Mutating a nanobody against an Omphalotaceae ester cyclase

Target, an ester cyclase from Omphalotaceae: MDTTALEAHYRRYISYLNGKKVHDLGDFVHEELIYNGKSMTRDDYQNYIADDFERIPDLYFDIHHLVASGNLVACRIEFNCTPSKEFRGHSPNGKKISFVEHVFYRFDESGRIREVWSLLDDPAIAAQMAS

Starting nanobody, numbered sequentially rather than by an antibody scheme: QVQLQESGGGLVQAGGSLRLSCAASGTVKNILFLGWYRQAPGKERELVAGIDMLFNTKYADSVKSRFTISRDNAKNTVYLQMNSLKPEDTAVYYCAARVSGEKTYKYWGQGTQVTVSS

Co-folded model of the target and the binder:
């Protein structure tokens, strides 16, 4: 898959997340993947995402920077959302919070994610949920 | 295979505190969820607290604000800080792990007794 096709494919994947089609990721996620060094099935991965939408009903993946090279995608995603349940160990306070994710994805030849490296701005989340 | 070993149980007076620890060993890269369950005499085993690999937490209503779950990934250890203990918290506390591909907690420790006297 060339770079332009991979970028379009990745934006389609994000559109599935934002459309809450989180149990229909078979075209985007391999049956088995590695997430931050942990082994996962596609079902595990889908359930983690579904749980985040339960914690944060207004969760929206807003792509700010997207780079594709070879079989890799790197993305900066911005979130502006209101947690309604405990999120990353912090109790909800009713406030809308803003934070970013920097994430790398490795895709296989069929366009399915095989590995994810994700970092969230946990200090920003903690500061905004502290009060 | 995952092995879980609890420690930190004991006898404490009501209003007191205890900290439970659970060390995980074996195929720890497969662990997605770690949790604490408890079973009082004559009752079914119930979830007390859980923590996932992204540090999201879940608590039983009966322990919210009194108990805190945490994990140390470097030591492959999960903790349960139990404050403001009540006689109703008396139970055997079990550490549990849910691994990749499983829908339920498959691995369990031997349990540690917590007894809260009035």

Every structure and every judgment of binding here comes from computation, not from experiment.

1. The first mutant is Leu32→Val + Phe33→Val, in CDR1. Leu32 rests against the target's Met40, Asp44 and Tyr48, with a backbone hydrogen bond to Tyr48, and Phe33 leans on the same tyrosine. If this pair is engineered into the nanobody, the target is predicted to find it a much looser partner. The mutant cannot be placed reliably on the target. Two short valines probably leave the surface around Tyr48 poorly covered, though we cannot split the blame between them.

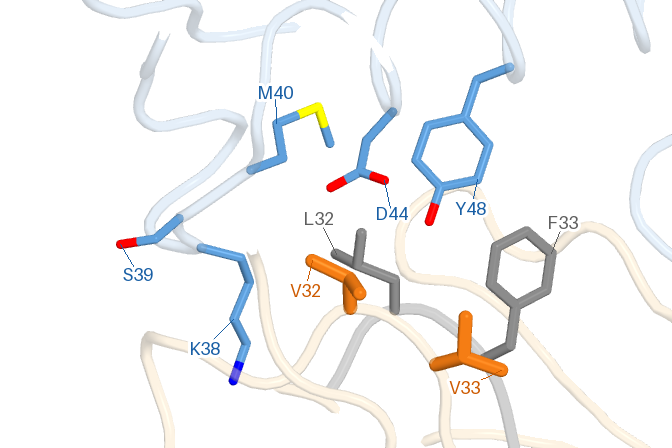
Leu32→Val + Phe33→Val near target Met40, Asp44 and Tyr48, with old side chains in gray, new ones in orange and target residues in blue. Dashes in these pictures mark polar contacts in a single prediction; a bond that most other predictions lack is treated as absent in the text.

2. Leu54→Ile alters a CDR2 residue that lies against the target's Tyr35 and Tyr48 and hydrogen-bonds through its backbone to Arg88. One would expect this mutant to bind far more weakly than the current lead, still the starting nanobody. No trustworthy binding mode emerges. Isoleucine is as large and as greasy as leucine but branches right beside the backbone, so shape seems to matter next to these tyrosines.

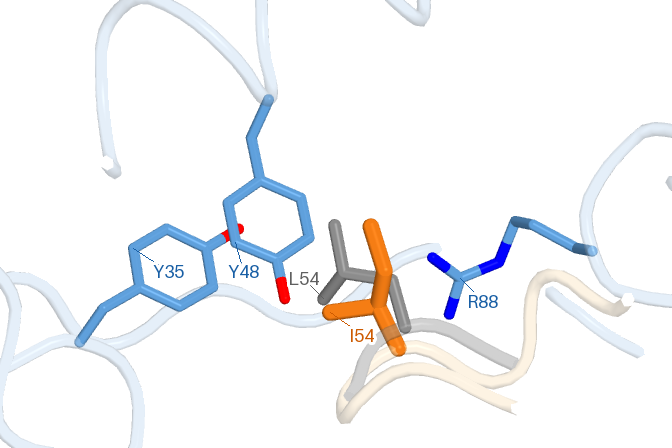
Leu54→Ile with target Tyr35, Tyr48 and Arg88.

3. Phe55→Tyr + Asn56→Phe changes the next two CDR2 residues. Phe55 makes a main-chain hydrogen bond with the backbone of target Gly89, while Asn56 touches the target's Arg55 and Arg88 and hydrogen-bonds to the Arg88 backbone. The computed call on binding is strongly unfavorable. The model cannot settle on a complex. A phenyl ring cannot replace the asparagine's hydrogen bond, which is a plausible cause, but the tyrosine may contribute too.

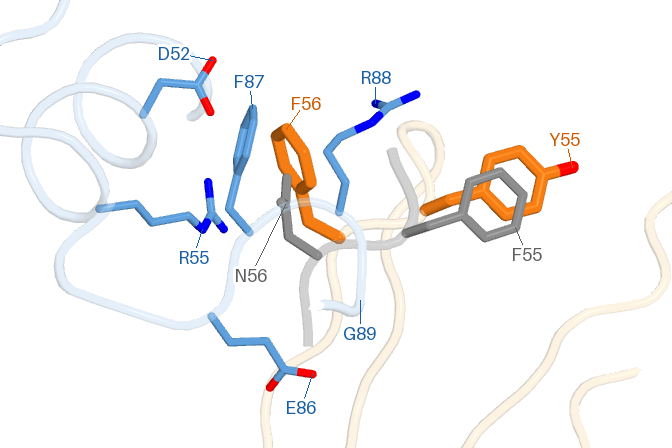
Phe55→Tyr + Asn56→Phe near target Arg55, Arg88 and Gly89.

4. Ser100→Thr is in CDR3, where the serine only grazes the target's Ser39, Met40 and Asp44. Here predicted binding goes up. Thr100 hydrogen-bonds to the backbone of Ser39 and fits against both Ser39 and Met40. The added methyl probably fills a little space along this target strand and steadies the hydroxyl. This mutant becomes the current lead.

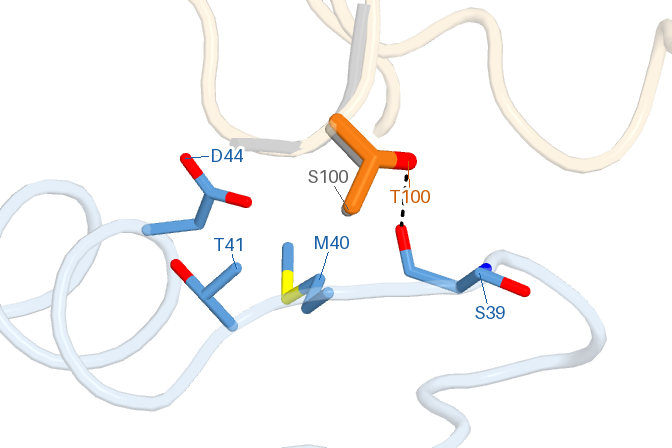
Ser100→Thr with target Ser39, Met40, Thr41 and Asp44.

5. Leu32→Phe + Gly101→Val enlarges a residue in CDR1 and another in CDR3. Leu32 sits against target Met40 and Asp44, its backbone bonded to Tyr48, and the Gly101 backbone hydrogen-bonds to Asp44. Modelled engagement of the target wanes sharply. There is no dependable complex to inspect. Both positions lie by Asp44, so crowding there is a reasonable guess, and either mutation could be responsible.

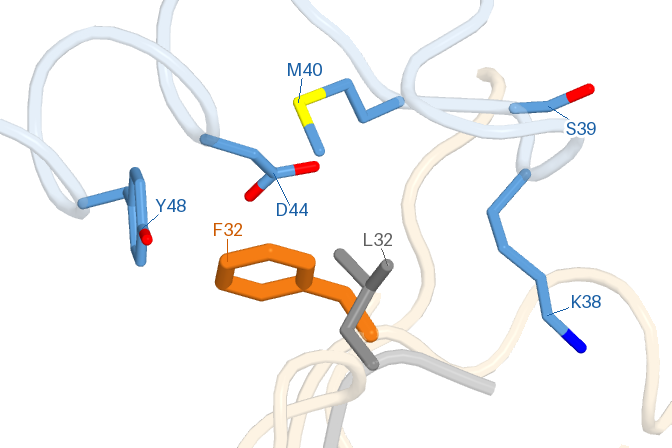
Leu32→Phe near target Met40, Asp44 and Tyr48.

6. Lys29→Asn replaces a CDR1 residue that pairs, backbone to backbone, with target Ser39. Predicted binding after this mutation remains comparable to that of the current lead. Asn29 keeps the same hydrogen bond, which suggests that the lysine's length and charge add little. The mutation is not kept.

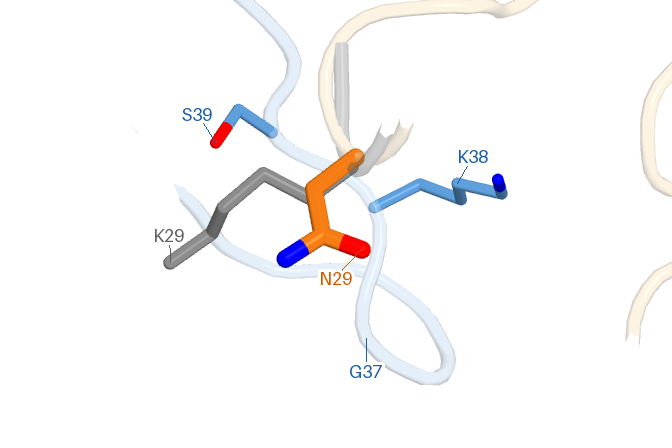
Lys29→Asn with target Gly37, Lys38 and Ser39.

7. Lys29→Asn + Phe55→Gly combines that mutation with removal of a CDR2 ring. The old residues both meet the target through the main chain, at Ser39 and Gly89 respectively. With this pair in place, the target should find the nanobody an essentially unchanged partner, by prediction. Both backbone bonds survive, so the ring appears dispensable. The nanobody's framework Arg71 also no longer sits near the like charge of target Lys38, without evident net benefit. The current lead stands.

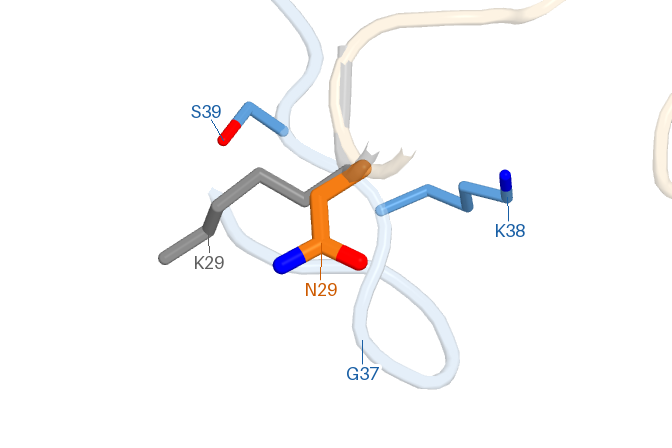
Lys29→Asn beside target Gly37, Lys38 and Ser39.

8. Asp52→Glu + Leu54→Phe enlarges two CDR2 side chains. Asp52 touches target Tyr48 and forms a salt bridge with Arg55, and Leu54 lies against Tyr35 and Tyr48. One would expect this mutant to bind much more weakly than the current lead. Yet Glu52 keeps the aspartate's contacts, Phe54 keeps both tyrosines and reaches Met40, and the nanobody's Asn30 gains a hydrogen bond to target Ser39. The contacts do not explain the drop, although the extra bulk may strain the fit.

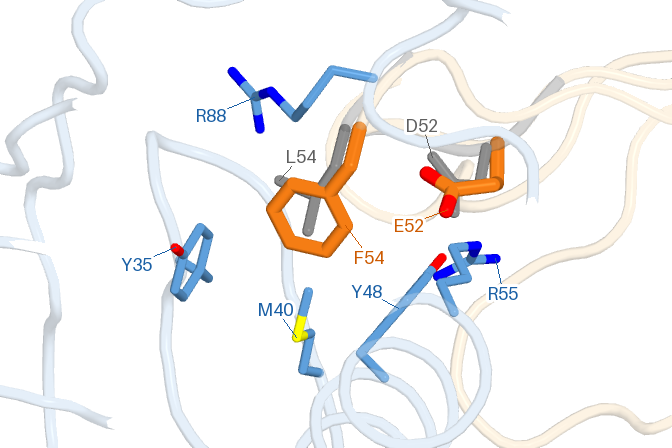
Asp52→Glu + Leu54→Phe with target Tyr35, Met40, Tyr48, Arg55 and Arg88.

9. Asn30→Asp puts a negative charge on a CDR1 residue that just brushes target Ser39. The computed verdict on binding is neutral. Asp30 does hydrogen-bond to Ser39, but such a bond may only repay the cost of taking water off the carboxylate. It is not carried forward.

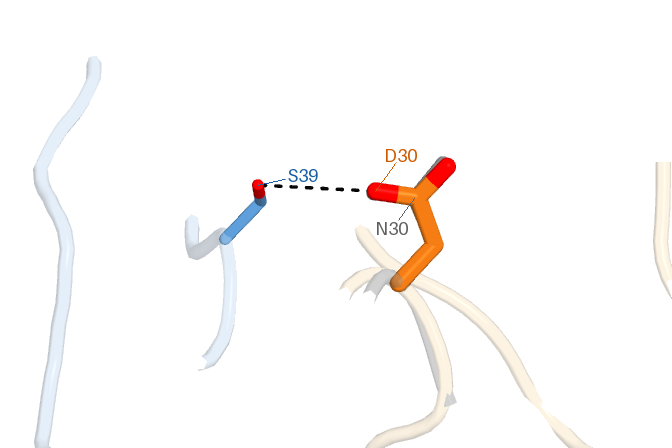
Asn30→Asp with target Ser39.

10. Met53→Asn + Asn56→Lys is another CDR2 pair. Met53 nestles among the target's Tyr35, Lys38, Met40 and Tyr48, while Asn56 touches target Arg55 and bonds to the Arg88 backbone. Predicted binding falls steeply. The mutant finds no convincing position on the target. A short amide is a poor substitute for methionine in a largely hydrophobic patch, and lysine brings positive charge toward the target's arginines, so either could account for it.

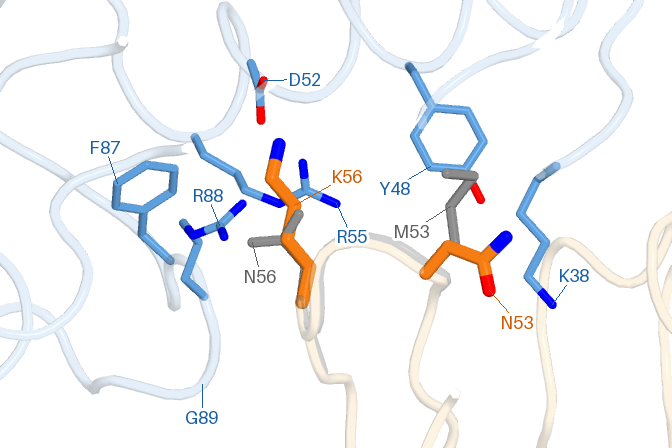
Met53→Asn + Asn56→Lys, laid onto the current lead's pose, near target Lys38, Tyr48, Arg55 and Arg88.

11. Lys29→Asn + Asn30→Arg shifts a positive charge one step along CDR1. Lys29 has its backbone bond to target Ser39, which Asn30 hardly reaches. Modelled engagement of the target intensifies. Asn29 retains the backbone bond and adds a side-chain hydrogen bond to Ser39, while Arg30 remains at the fringe. Since Lys29→Asn alone was neutral, the gain seems to need the arginine, perhaps because it helps position its neighbor. The current lead now carries Asn29, Arg30 and Thr100.

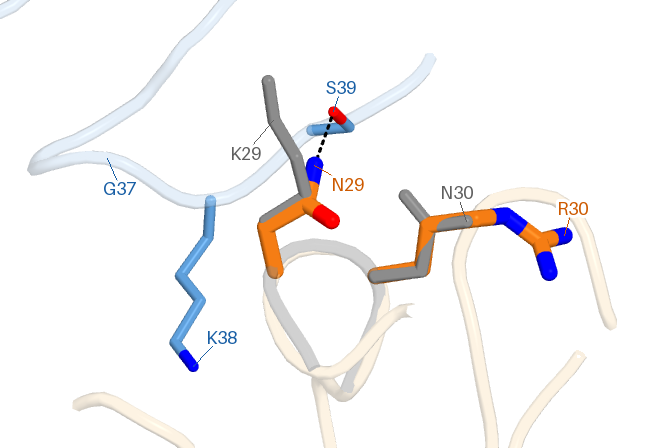
Lys29→Asn + Asn30→Arg with target Gly37, Lys38 and Ser39.

12. Asp52→Asn + Leu54→Met revisits the aspartate that contacts target Tyr48 and Arg55, and the leucine against Tyr35 and Tyr48. Computed binding stays comparable. Asn52 still touches Tyr48 but loses the salt bridge, which therefore looks nonessential. Met54 keeps both tyrosines, and its flexible, unbranched chain may adapt to them in a way that isoleucine or a rigid ring cannot. Neither mutation is adopted.

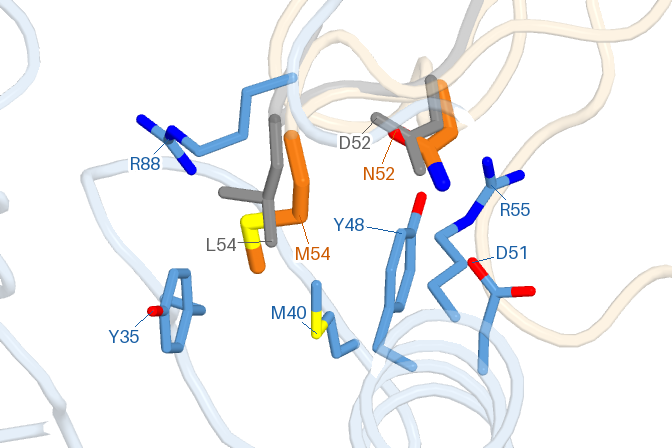
Asp52→Asn + Leu54→Met with target Tyr35, Met40, Tyr48 and Arg55.

13. Val28→Thr swaps a methyl for a hydroxyl on a CDR1 residue whose backbone hydrogen-bonds to target Lys38. Given this mutation, the target is predicted to find the nanobody about as good a partner as before. Thr28 makes the same bond, as one might expect of a similarly shaped residue working through its main chain. The current lead keeps its valine.

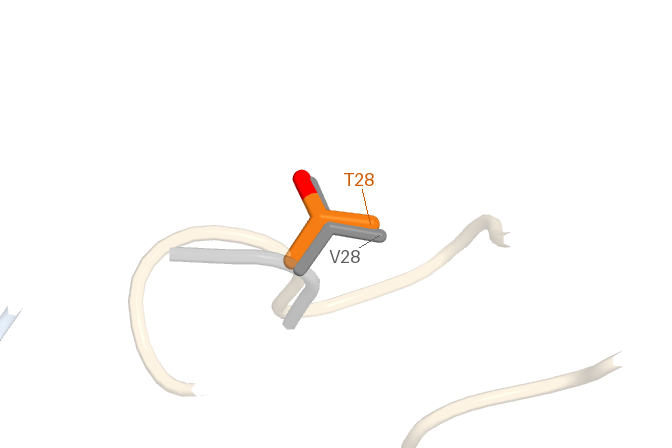
Val28→Thr, with no target residue near enough to be drawn.

14. Gly101→Thr adds a side chain where the CDR3 backbone hydrogen-bonds to target Asp44. One would expect far weaker binding than with the current lead. No reliable complex is found, and this time a single mutation is responsible. Glycine probably allows a close approach to the Asp44 helix, or a backbone turn that threonine cannot adopt. The same could explain the result with valine here in mutant 5.

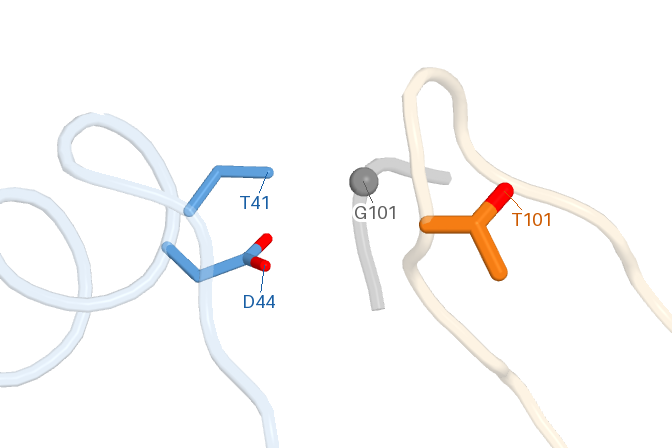
Gly101→Thr, laid onto the current lead's pose, near target Thr41 and Asp44.

15. Phe33→Glu + Phe55→Gly removes two aromatic rings. Phe33 leans on target Tyr48, and Phe55 bonds through its backbone to Gly89. The computed call on binding is favorable. Glu33 makes no lasting target contact, Gly55 preserves the backbone bond, and Arg98 in the nanobody's CDR3 now hydrogen-bonds to Tyr48. Framework Arg71 again leaves the vicinity of target Lys38, but that also happened in the neutral mutant 7. Glu33 may open the way for Arg98 or help orient it, though it is never tested alone. The tolerance for losing Phe33 also makes Val32 the likelier culprit in mutant 1. Both mutations join the current lead.

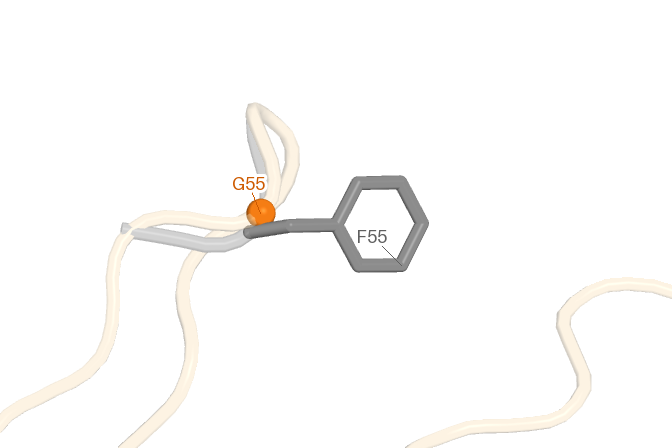
Phe55→Gly, with no target residue near enough to be drawn.

16. Asn29→Asp + Gly101→Gln changes the residue that holds target Ser39 by both backbone and side chain, together with the glycine bonded to Asp44. Predicted binding drops a long way. The model gives no credible arrangement of the two proteins. Loss of the glycine may well suffice, judging by mutant 14, so we learn little about Asp29. The current lead is retained.

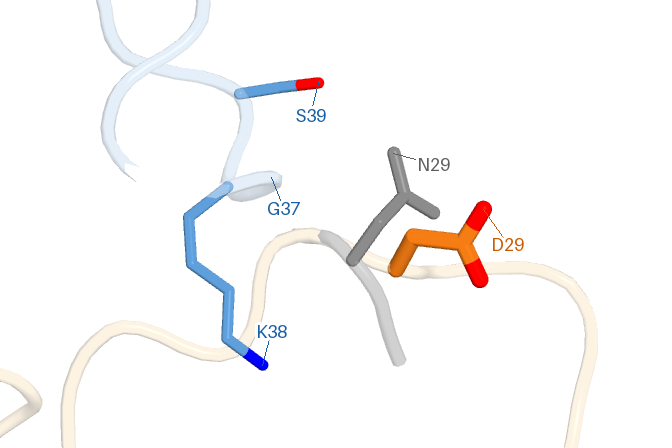
Asn29→Asp, laid onto the current lead's pose, near target Gly37, Lys38 and Ser39.

The best design is mutant 15, which carries Lys29→Asn + Asn30→Arg + Phe33→Glu + Phe55→Gly + Ser100→Thr. Its interface is modelled with confidence, and it is predicted to bind far better than the starting nanobody.

Final nanobody: QVQLQESGGGLVQAGGSLRLSCAASGTVNRILELGWYRQAPGKERELVAGIDMLGNTKYADSVKSRFTISRDNAKNTVYLQMNSLKPEDTAVYYCAARVTGEKTYKYWGQGTQVTVSS

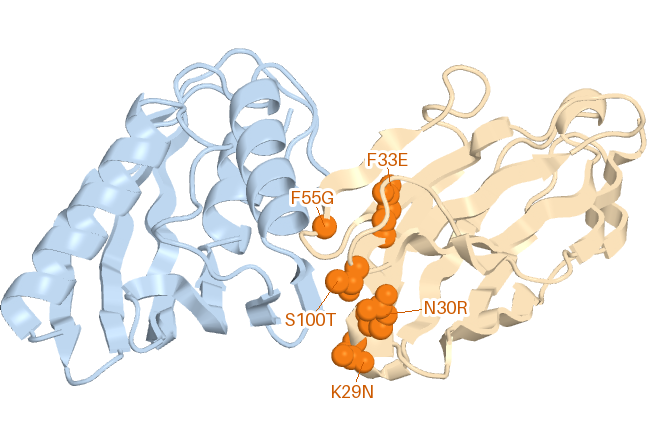
The whole final complex, with the target in pale blue, the nanobody in pale orange and the side chains that differ from the start as orange spheres.

Against this target, the predictions favor a snug hydrophobic center, with the nanobody's Leu32, Met53 and Leu54 covering the patch formed by the target's Tyr35, Met40 and Tyr48. Position 54 suits leucine and seems to accept methionine, but not isoleucine. Positions 32 and 53 are best left alone, though they were only changed alongside other residues.

Around that center, the predictions favor compact polar residues. Asn29 and Thr100 hydrogen-bond to target Ser39, with Arg30 alongside, and the nanobody's Asn56 and Thr57 hold the target loop at Arg88 and Glu86. Nanobody positions 28 and 55 work through the backbone and tolerate some side-chain change, whereas 101, facing target Asp44, appears to need glycine. The rings at 33 and 55 can go, and the favored Glu33 + Gly55 pair comes with a bond from the nanobody's Arg98 to target Tyr48. The salt bridge from Asp52 to target Arg55 seems optional, and is absent from the final model. What the predictions discourage is any of the tested side chains at 101, added bulk at 52 and 54 together, and, less certainly, an aromatic or positive residue at 56.